The target is a CENP-V/GFA domain-containing protein.

Target sequence: MHYHGSCHCGTIRFDVEGELTGAMSCNCSICRRKGALLWFVPRGHLRLATPDEQIATYTFNRHLIKHRFCPTCGIHTHGEGVDQQGRAMAAINIRCLDDVDLDAVAVHQYDGRAA

Starting binder sequence: GLPPYEAGPFLAVSPEKAAAMQRAIEDFMEERGITAEELKNYRLTYQDGDRTIILRFIPQPPAEPDSKNPLFQAELLNEDGKVIGFMFVEVR

Here is the predicted structure of the unmutated complex.
Amino acid sequence: MHYHGSCHCGTIRFDVEGELTGAMSCNCSICRRKGALLWFVPRGHLRLATPDEQIATYTFNRHLIKHRFCPTCGIHTHGEGVDQQGRAMAAINIRCLDDVDLDAVAVHQYDGRAA
Amino acid sequence: GLPPYEAGPFLAVSPEKAAAMQRAIEDFMEERGITAEELKNYRLTYQDGDRTIILRFIPQPPAEPDSKNPLFQAELLNEDGKVIGFMFVEVR
């Protein structure tokens, strides 16, 4: 399946390839503030149409995850990091995907505060 | 407040358990002659100490365009069928 996504103002535009069967809702401090519904994919499944330097980045704590967002409208579109095997990964905020019925996607609650 | 858990969404299991599950998946496929194309039709029961984890497999596009290994999202389920985690696995 191929998905198109963007922030609100259109500065960030991107495409994602993969099978979207569910998303995670994480309760950790940054995730509870963002409200993102996260779909994890290998980084190579994400194609940014927007140049990397035009996408804002926030990191904290161990600085292992890049939280990417639009500097114009503030919308968090995705996160970037690595999995336990060193694979480059993206966490897609599916709220930014076009033509996705958010009520039809299974949402799994992840206890990120306890992990 | 505590600092946010930075690695949580990308780390469903420990590196050691991920490696052990990868080996268990490969052994399961070899023992039964299961191809990568067929794997989505199977569930693998994995014992993690006293805990039973059920793996089911969702095919994904290759991790990189030139990768020769089929990729799956492995959903980790408890005995009640609740998804308790995810990991990505490549199979040969």
């Amino acid at each position: 399946m191929h998905y198109h996504g963007s922030c609100h103002c259109g500065t960030i535009r991107f495409d994602v390839e993969g099978e979207l069967t569910g998303a995670m809702s994480c309760n950790c401090s940054i995730c509870r503030r963002k409200g993102a519904l996260l779909w994890f994919v290998p980084r190579g499944h994400l194609r940014l149409a927007t140049p990397d330097e035009q996408i804002a980045t926030y990191t904290f704590n161990r600085h292992l995850i890049k939280h990417r967002f639009c500097p114009t409208c503030g919308i968090h579109t995705h996160g970037e990091g690595v999995d336990q095997q060193g694979r480059a990964m993206a966490a897609i905020n599916i709220r930014c995907l076009d033509d996705v019925d958010l009520d039809a996607v299974a949402v799994h609650q992840y206890d990120g505060r306890a992990a | 407040g505590l600092p946010p858990y930075e690695a949580g969404p990308f780390l469903a299991v420990s590196p050691e358990k991920a490696a052990a599950m990868q080996r268990a998946i490969e052994d399961f496929m070899e023992e039964r002659g299961i191809t990568a194309e067929e794997l989505k039709n199977y569930r693998l029961t994995y014992q993690d100490g006293d805990r039973t984890i059920i793996l089911r497999f969702i095919p994904q596009p290759p991790a990189e365009p030139d990768s020769k290994n089929p990729l799956f999202q492995a959903e980790l389920l408890n005995e009640d069928g609740k998804v308790i985690g995810f990991m990505f696995v490549e199979v040969r």

All structures and binding outcomes described here come from computation, not from measurement.

Trial 1. What happens when the binder takes P9F in a loop and F86L in strand 4?

Result: The pair is predicted to improve binding. Pro9 touches only target Phe40, whereas Phe9 also reaches Ile65, Gly79 to Gly81, and Met89 to Ala91. Leu86 keeps target Met24 and trades His108 for Phe40, while binder Glu6 lets go of target Arg62 and His63. An aromatic ring plausibly suits the largely nonpolar patch, though neither mutation is tested alone. This design becomes the parent, the best so far and the base for further mutations.

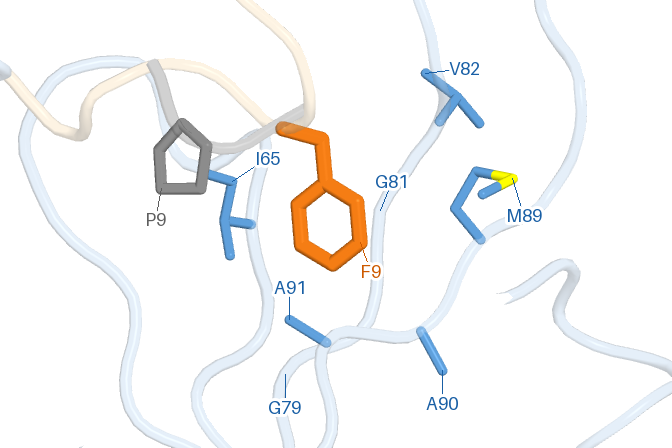
P9F near target Ile65, Val82, Met89 and Ala91, with the old side chain gray, the new one orange and target residues blue. Throughout, dashed lines are the polar contacts of just the one model drawn; the description keeps to bonds found in a majority of the models.

Trial 2. How does the parent respond to L11Y in a loop and I58R in strand 2?

Result: These mutations are predicted to impair binding, so neither is kept. Leu11 grazes target Gln84 and Tyr110, and Ile58 rests against target Thr21, but neither replacement finds a lasting partner. Binder Gln60 also stops packing against target Glu19. A long, charged side chain may fit poorly beside Thr21.

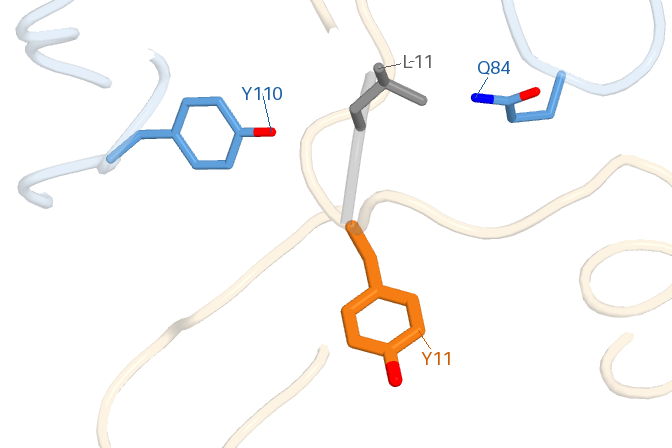
L11Y beside target Gln84 and Tyr110.

Trial 3. What about A18L in helix 1, with F88P and E90V in strand 4?

Result: The combination is predicted to impair binding severely and is dropped. In the parent, Ala18 brushes target Gln85, Phe88 lies against target Phe40, Pro42 and Met89, and Glu90 forms a salt bridge with target Arg87. The mutant cannot be placed reliably. Losing the ring and the charge could both matter, as could proline's tendency to disrupt strands.

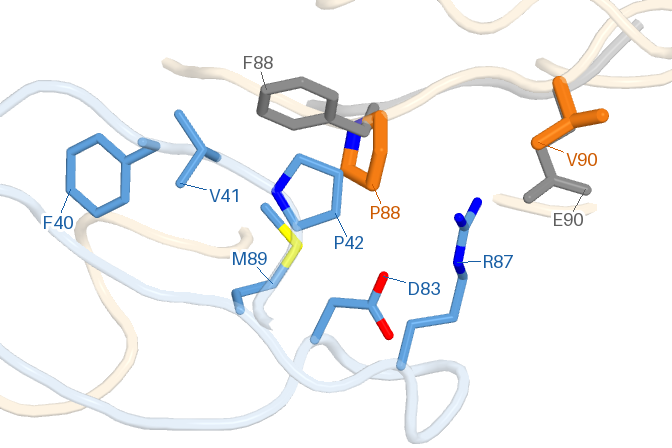
F88P and E90V with target Phe40, Pro42, Arg87 and Met89.

Trial 4. What does E75I, in strand 3, do on its own?

Result: It is predicted to impair binding greatly, and the parent stays. Glu75 only skims target Thr21 and His108, yet with isoleucine there is no dependable model of the complex. Such light contacts do not explain so large an effect.

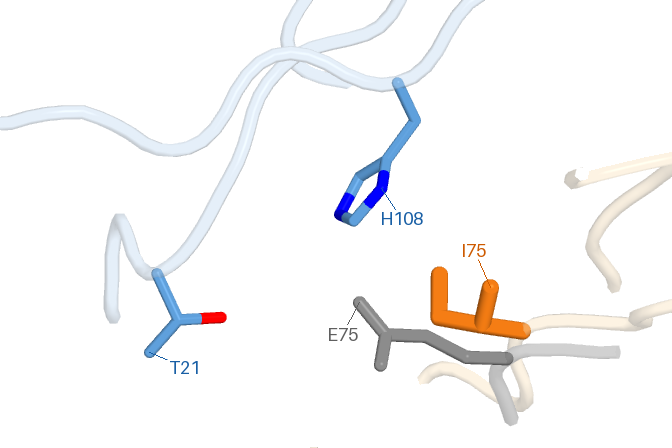
E75I near target Thr21 and His108.

Trial 5. How does E90Q, which turns an acid into an amide in strand 4, fare?

Result: The mutation is predicted to impair binding and is set aside. The salt bridge from Glu90 to target Arg87 gives way to a faint touch. Elsewhere, binder Leu11 gains packing with target Tyr110, and binder Gln60 loses it with target Glu19. Since glutamine is about the size of glutamate, the missing charge is the likely cause.

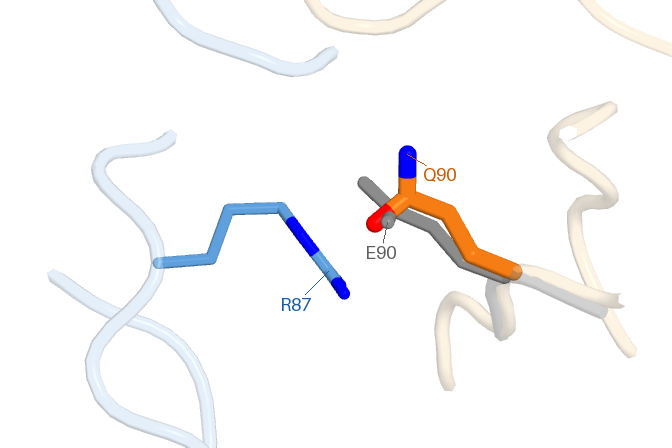
E90Q beside target Arg87.

Trial 6. What follows from P62L in a loop, Q73L in strand 3 and F88L in strand 4?

Result: The three leucines are predicted to impair binding sharply and are discarded. The parent's Pro62 backbone hydrogen-bonds to target His45, Gln73 lightly meets target Phe40, and Phe88 covers the nonpolar surface around that same residue. No trustworthy arrangement emerges for the mutant, and the loss cannot be assigned to one position.

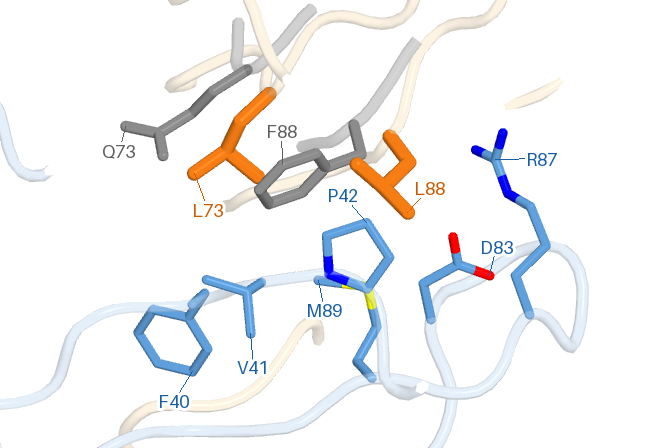
F88L and Q73L with target Phe40, Pro42 and Met89.

Trial 7. What if the loop mutation Q60F accompanies F88I in strand 4?

Result: Together they are predicted to impair binding strongly, leaving the parent in place. Gln60 hydrogen-bonds to the backbone of target Glu19, which a phenylalanine side chain cannot do, and isoleucine lacks the broad face of Phe88. Either could contribute, but the mutant's placement is too uncertain to show new contacts.

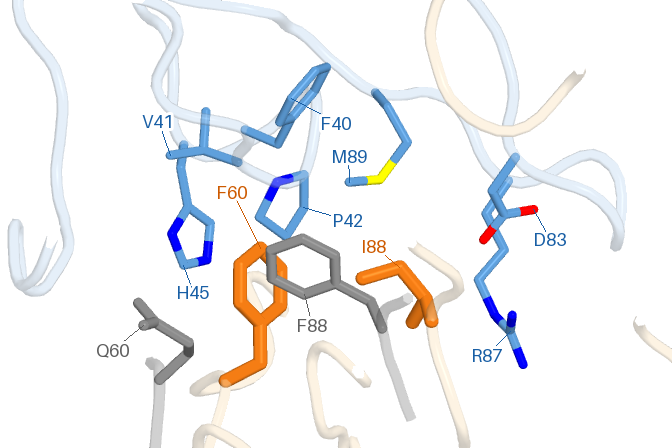
F88I and Q60F with target Phe40, Pro42, His45 and Met89.

Trial 8. How do two loop mutations, P61K and V83Q, affect the design?

Result: They are predicted to impair binding markedly and are not retained. Lys61 gains a salt bridge with target Glu17 but gives up proline's packing against Gly18 and His45. Gln83 stays on target His108, adding a hydrogen bond to it and contact with Met24. Meanwhile, binder Gln60 loses target Glu19, and binder Ile58 loses target Thr21. The new polar bonds apparently fail to repay these losses.

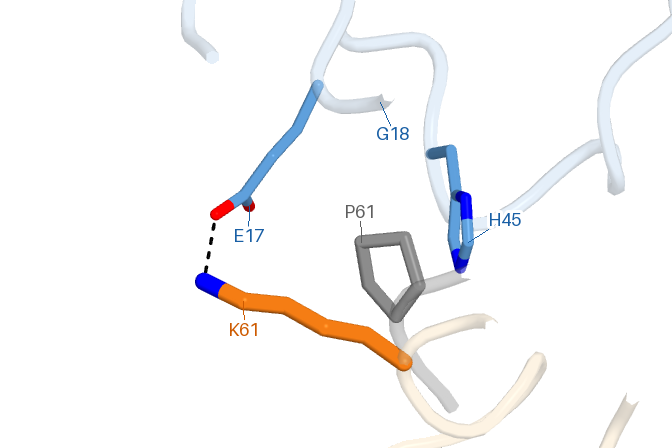
P61K beside target Glu17, Gly18 and His45.

Trial 9. What comes of removing a methyl group from a loop with A12G?

Result: This mutation is predicted to improve binding, and it joins the parent. Ala12 hardly reaches target Tyr110, while Gly12 hydrogen-bonds to it through the binder's backbone. Binder Val13 now packs against target Gln84, and the backbones of binder Leu86 and Phe88 bond to target Gln84 and Gln85, respectively. Glycine's conformational freedom may let the loop settle closer.

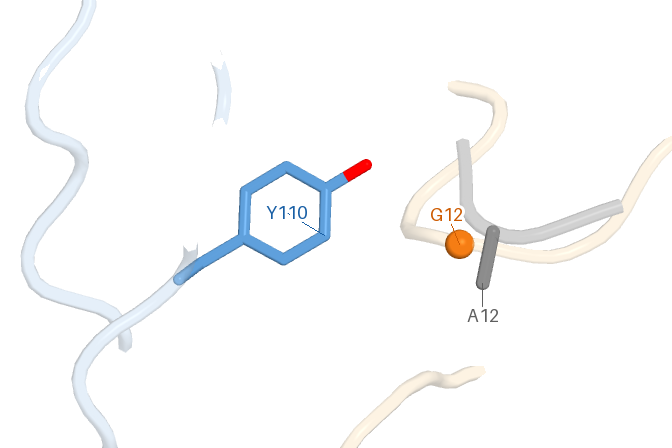
A12G next to target Tyr110.

Trial 10. Where do Q60L in a loop, E75G in strand 3 and E90F in strand 4 lead?

Result: The set is predicted to impair binding heavily and is rejected. It removes the side chains that bond to target Glu19 and Arg87, along with the light touch of Glu75 on target Thr21 and His108. Those polar losses are a reasonable explanation, although no reliable complex is available to check it.

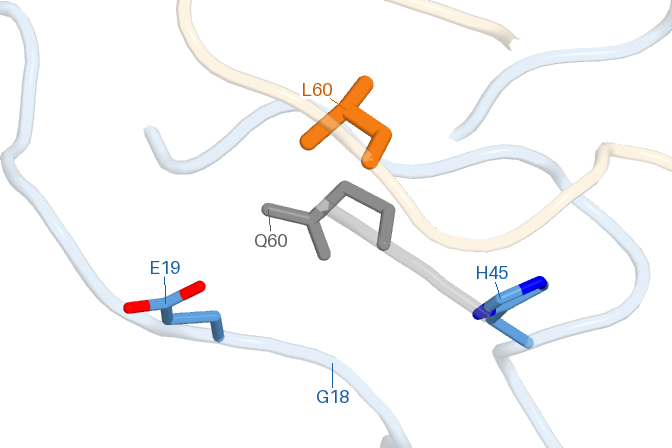
Q60L near target Gly18, Glu19 and His45.

Trial 11. What is the effect of Y5T in a loop, plus I84W and E90F in strand 4?

Result: This trio is predicted to impair binding greatly, so the parent stands. Tyr5 sits against target Cys28, which the shorter Thr5 scarcely reaches. Trp84, like Ile84, only grazes target Tyr110. Phe90 leans on target Arg87 without a salt bridge, consistent with the preference for charge suggested by E90Q.

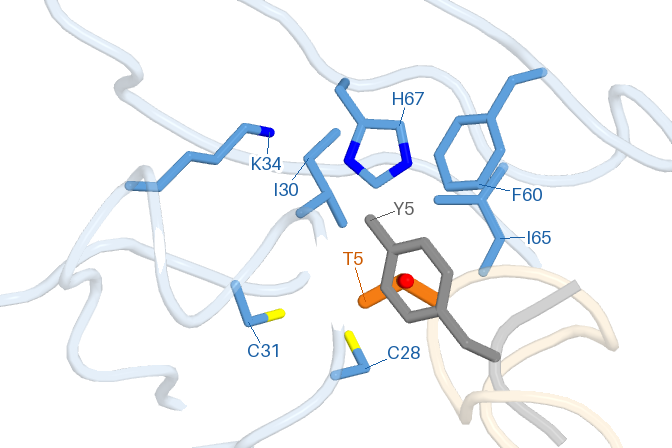
Y5T among target Cys28, Ile30, Cys31 and Lys34.

Trial 12. How does F88I in strand 4 behave alongside the loop mutation A63D?

Result: The pairing is predicted to impair binding and is not carried forward. Asp63 forms a salt bridge with target Arg87 in place of alanine's contact with Pro42. Ile88 touches target Arg87 and Met89 but no longer Phe40 or Pro42, and binder Leu71 also leaves Pro42. Uncovering this nonpolar surface probably costs more than the salt bridge returns.

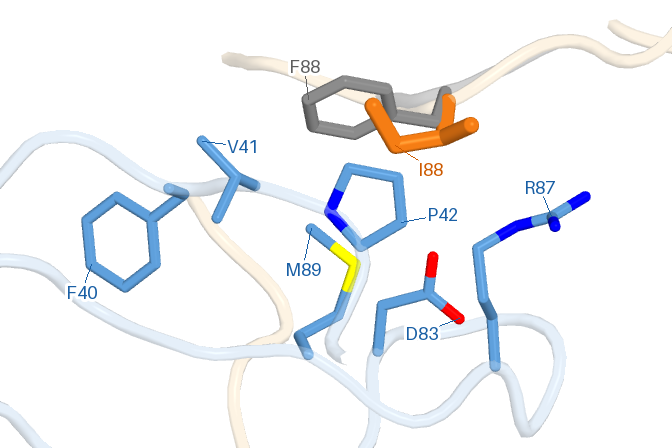
F88I with target Phe40, Pro42, Arg87 and Met89.

Trial 13. What does the single loop mutation P61L do?

Result: Leucine here is predicted to impair binding, so proline stays. Pro61 fits against target Glu17, Gly18 and His45, with a backbone hydrogen bond to His45. Leu61 keeps only Glu17, and binder Ile58 and Gln60 both lose target Glu19. Gln60 also detaches in the design carrying P61K, suggesting that proline's rigid ring holds this loop in shape.

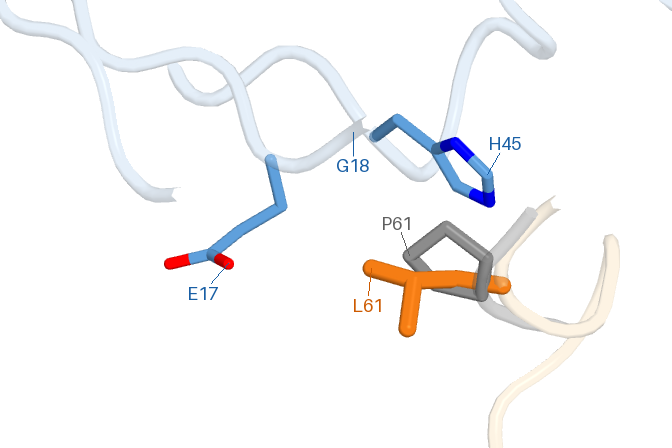
P61L beside target Glu17, Gly18 and His45.

Trial 14. What happens with V13N in a loop and F88W in strand 4?

Result: The two are predicted to impair binding substantially, and both are dropped. Asn13 loses valine's contact with target Gln84. Trp88 still covers target Phe40, Pro42 and Met89 but lacks the backbone bond to Gln85, while binder Ala63 and Leu71 come away from Pro42. The bigger ring may crowd its neighbours, though V13N could share responsibility.

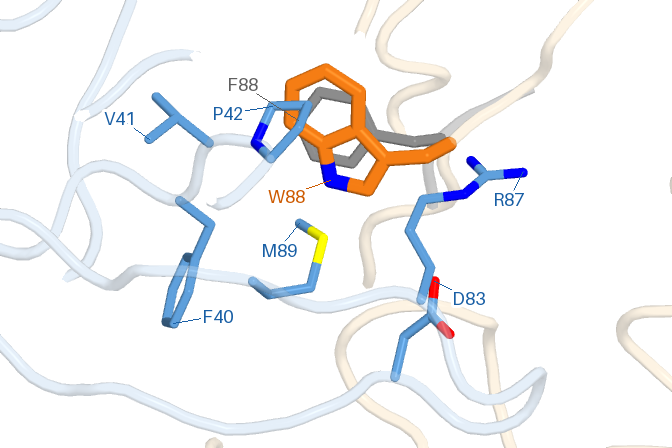
F88W with target Phe40, Pro42 and Met89.

Trial 15. How do F10M and V13L in a loop, with I58V in strand 2, turn out?

Result: They are predicted to improve binding, and all three enter the parent. Phe10 contacts target Asp83 and Gln84, and Val13 contacts Gln84, whereas their replacements merely brush Gln84. Val58 keeps isoleucine's contacts with target Glu19 and Thr21. The gains lie elsewhere: binder Gly8 and Phe9 form backbone-to-backbone hydrogen bonds with target Val82 and Gln84, respectively, and binder Glu75 bonds to target Thr21. The backbones may now align better, but no single mutation can take the credit.

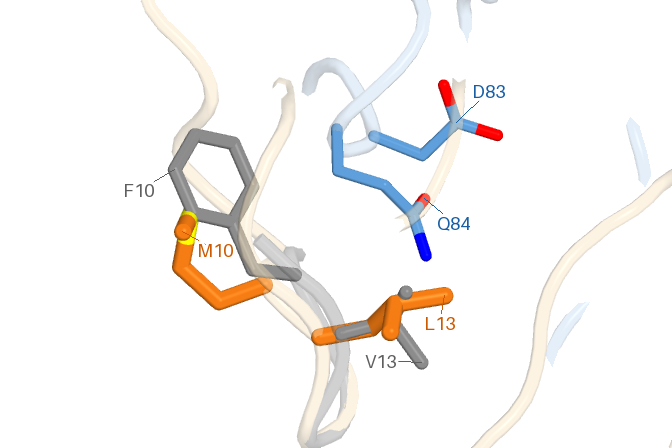
F10M and V13L near target Asp83 and Gln84.

Trial 16. What does the loop mutation Q60F do by itself?

Result: It is predicted to impair binding severely and is not kept. Phe60 touches target Gly18, Glu19, Val41, Pro42 and His45, a wider area than Gln60 reaches, but forfeits the hydrogen bond to the Glu19 backbone. That bond seems to be worth more than the added packing.

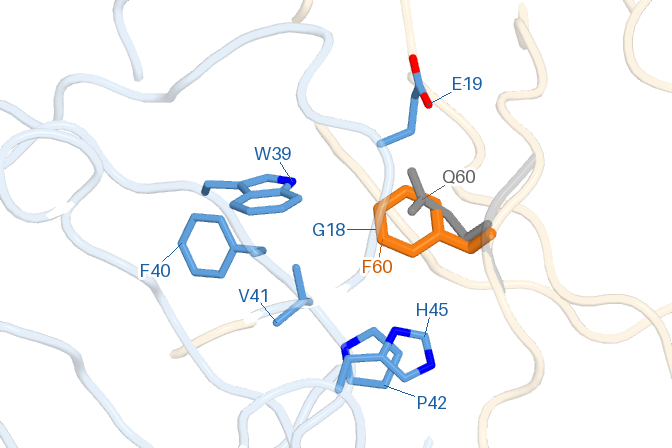
Q60F among target Gly18, Glu19, Val41, Pro42 and His45.

Trial 17. What about K82Q in a loop together with G85N in strand 4?

Result: These mutations are predicted to impair binding strongly, and the parent is unchanged. Lys82 and Gly85 make only glancing contact with target Gln109 and Met24, and their replacements hold none. Binder Gly8 and Phe9 lose their backbone bonds to target Val82, while binder Glu6 moves from target Leu64 to target Phe60 and Ile65. A side chain at binder position 85 might displace that loop, but its effect is not isolated.

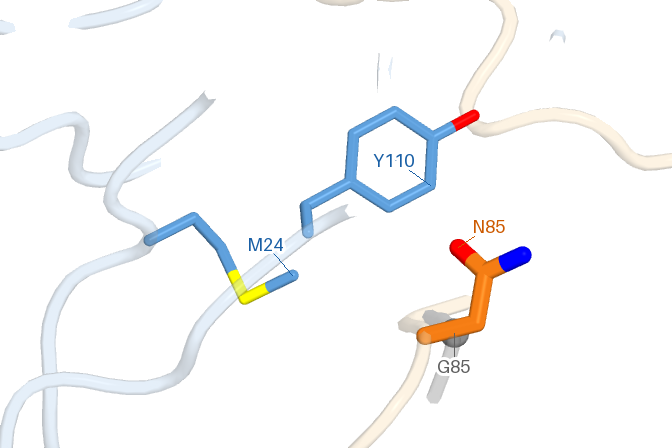
G85N near target Met24 and Tyr110.

The best design overall comes from trial 15 and carries P9F, F10M, A12G, V13L, I58V and F86L. Together these are predicted to improve binding greatly over the start, and the interface is modelled with confidence.

Final binder sequence: GLPPYEAGFMLGLSPEKAAAMQRAIEDFMEERGITAEELKNYRLTYQDGDRTIILRFVPQPPAEPDSKNPLFQAELLNEDGKVIGLMFVEVR

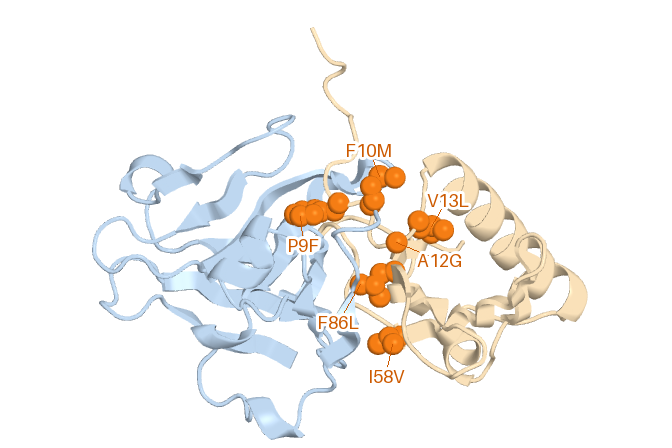
The whole final complex, with the target pale blue, the binder pale orange and side chains that differ from the start as orange spheres.

For this target, the predictions favor nonpolar cover around its Phe40 and Met89. Binder Phe9 supplies it toward target Ile65 and Ala91, Phe88 toward target Pro42, and Leu86 toward target Met24. Every design that replaces Phe88 fares worse, though each carries other mutations too.

Around this core, the predictions favor specific polar partners: glutamine at binder position 60 for the backbone of target Glu19, a negative charge at 90 for target Arg87, and glutamate at 75 near target Thr21. Loop shape also appears to matter, with glycine preferred at binder position 12, proline at 61, and the backbone at 8 and 9 paired with target Val82 and Gln84.

The changes to avoid are those that make these polar side chains nonpolar, neutralize binder Glu90, replace binder Pro61 or uncover target Pro42. In these models, a new salt bridge or broader packing does not make up for losing such interactions.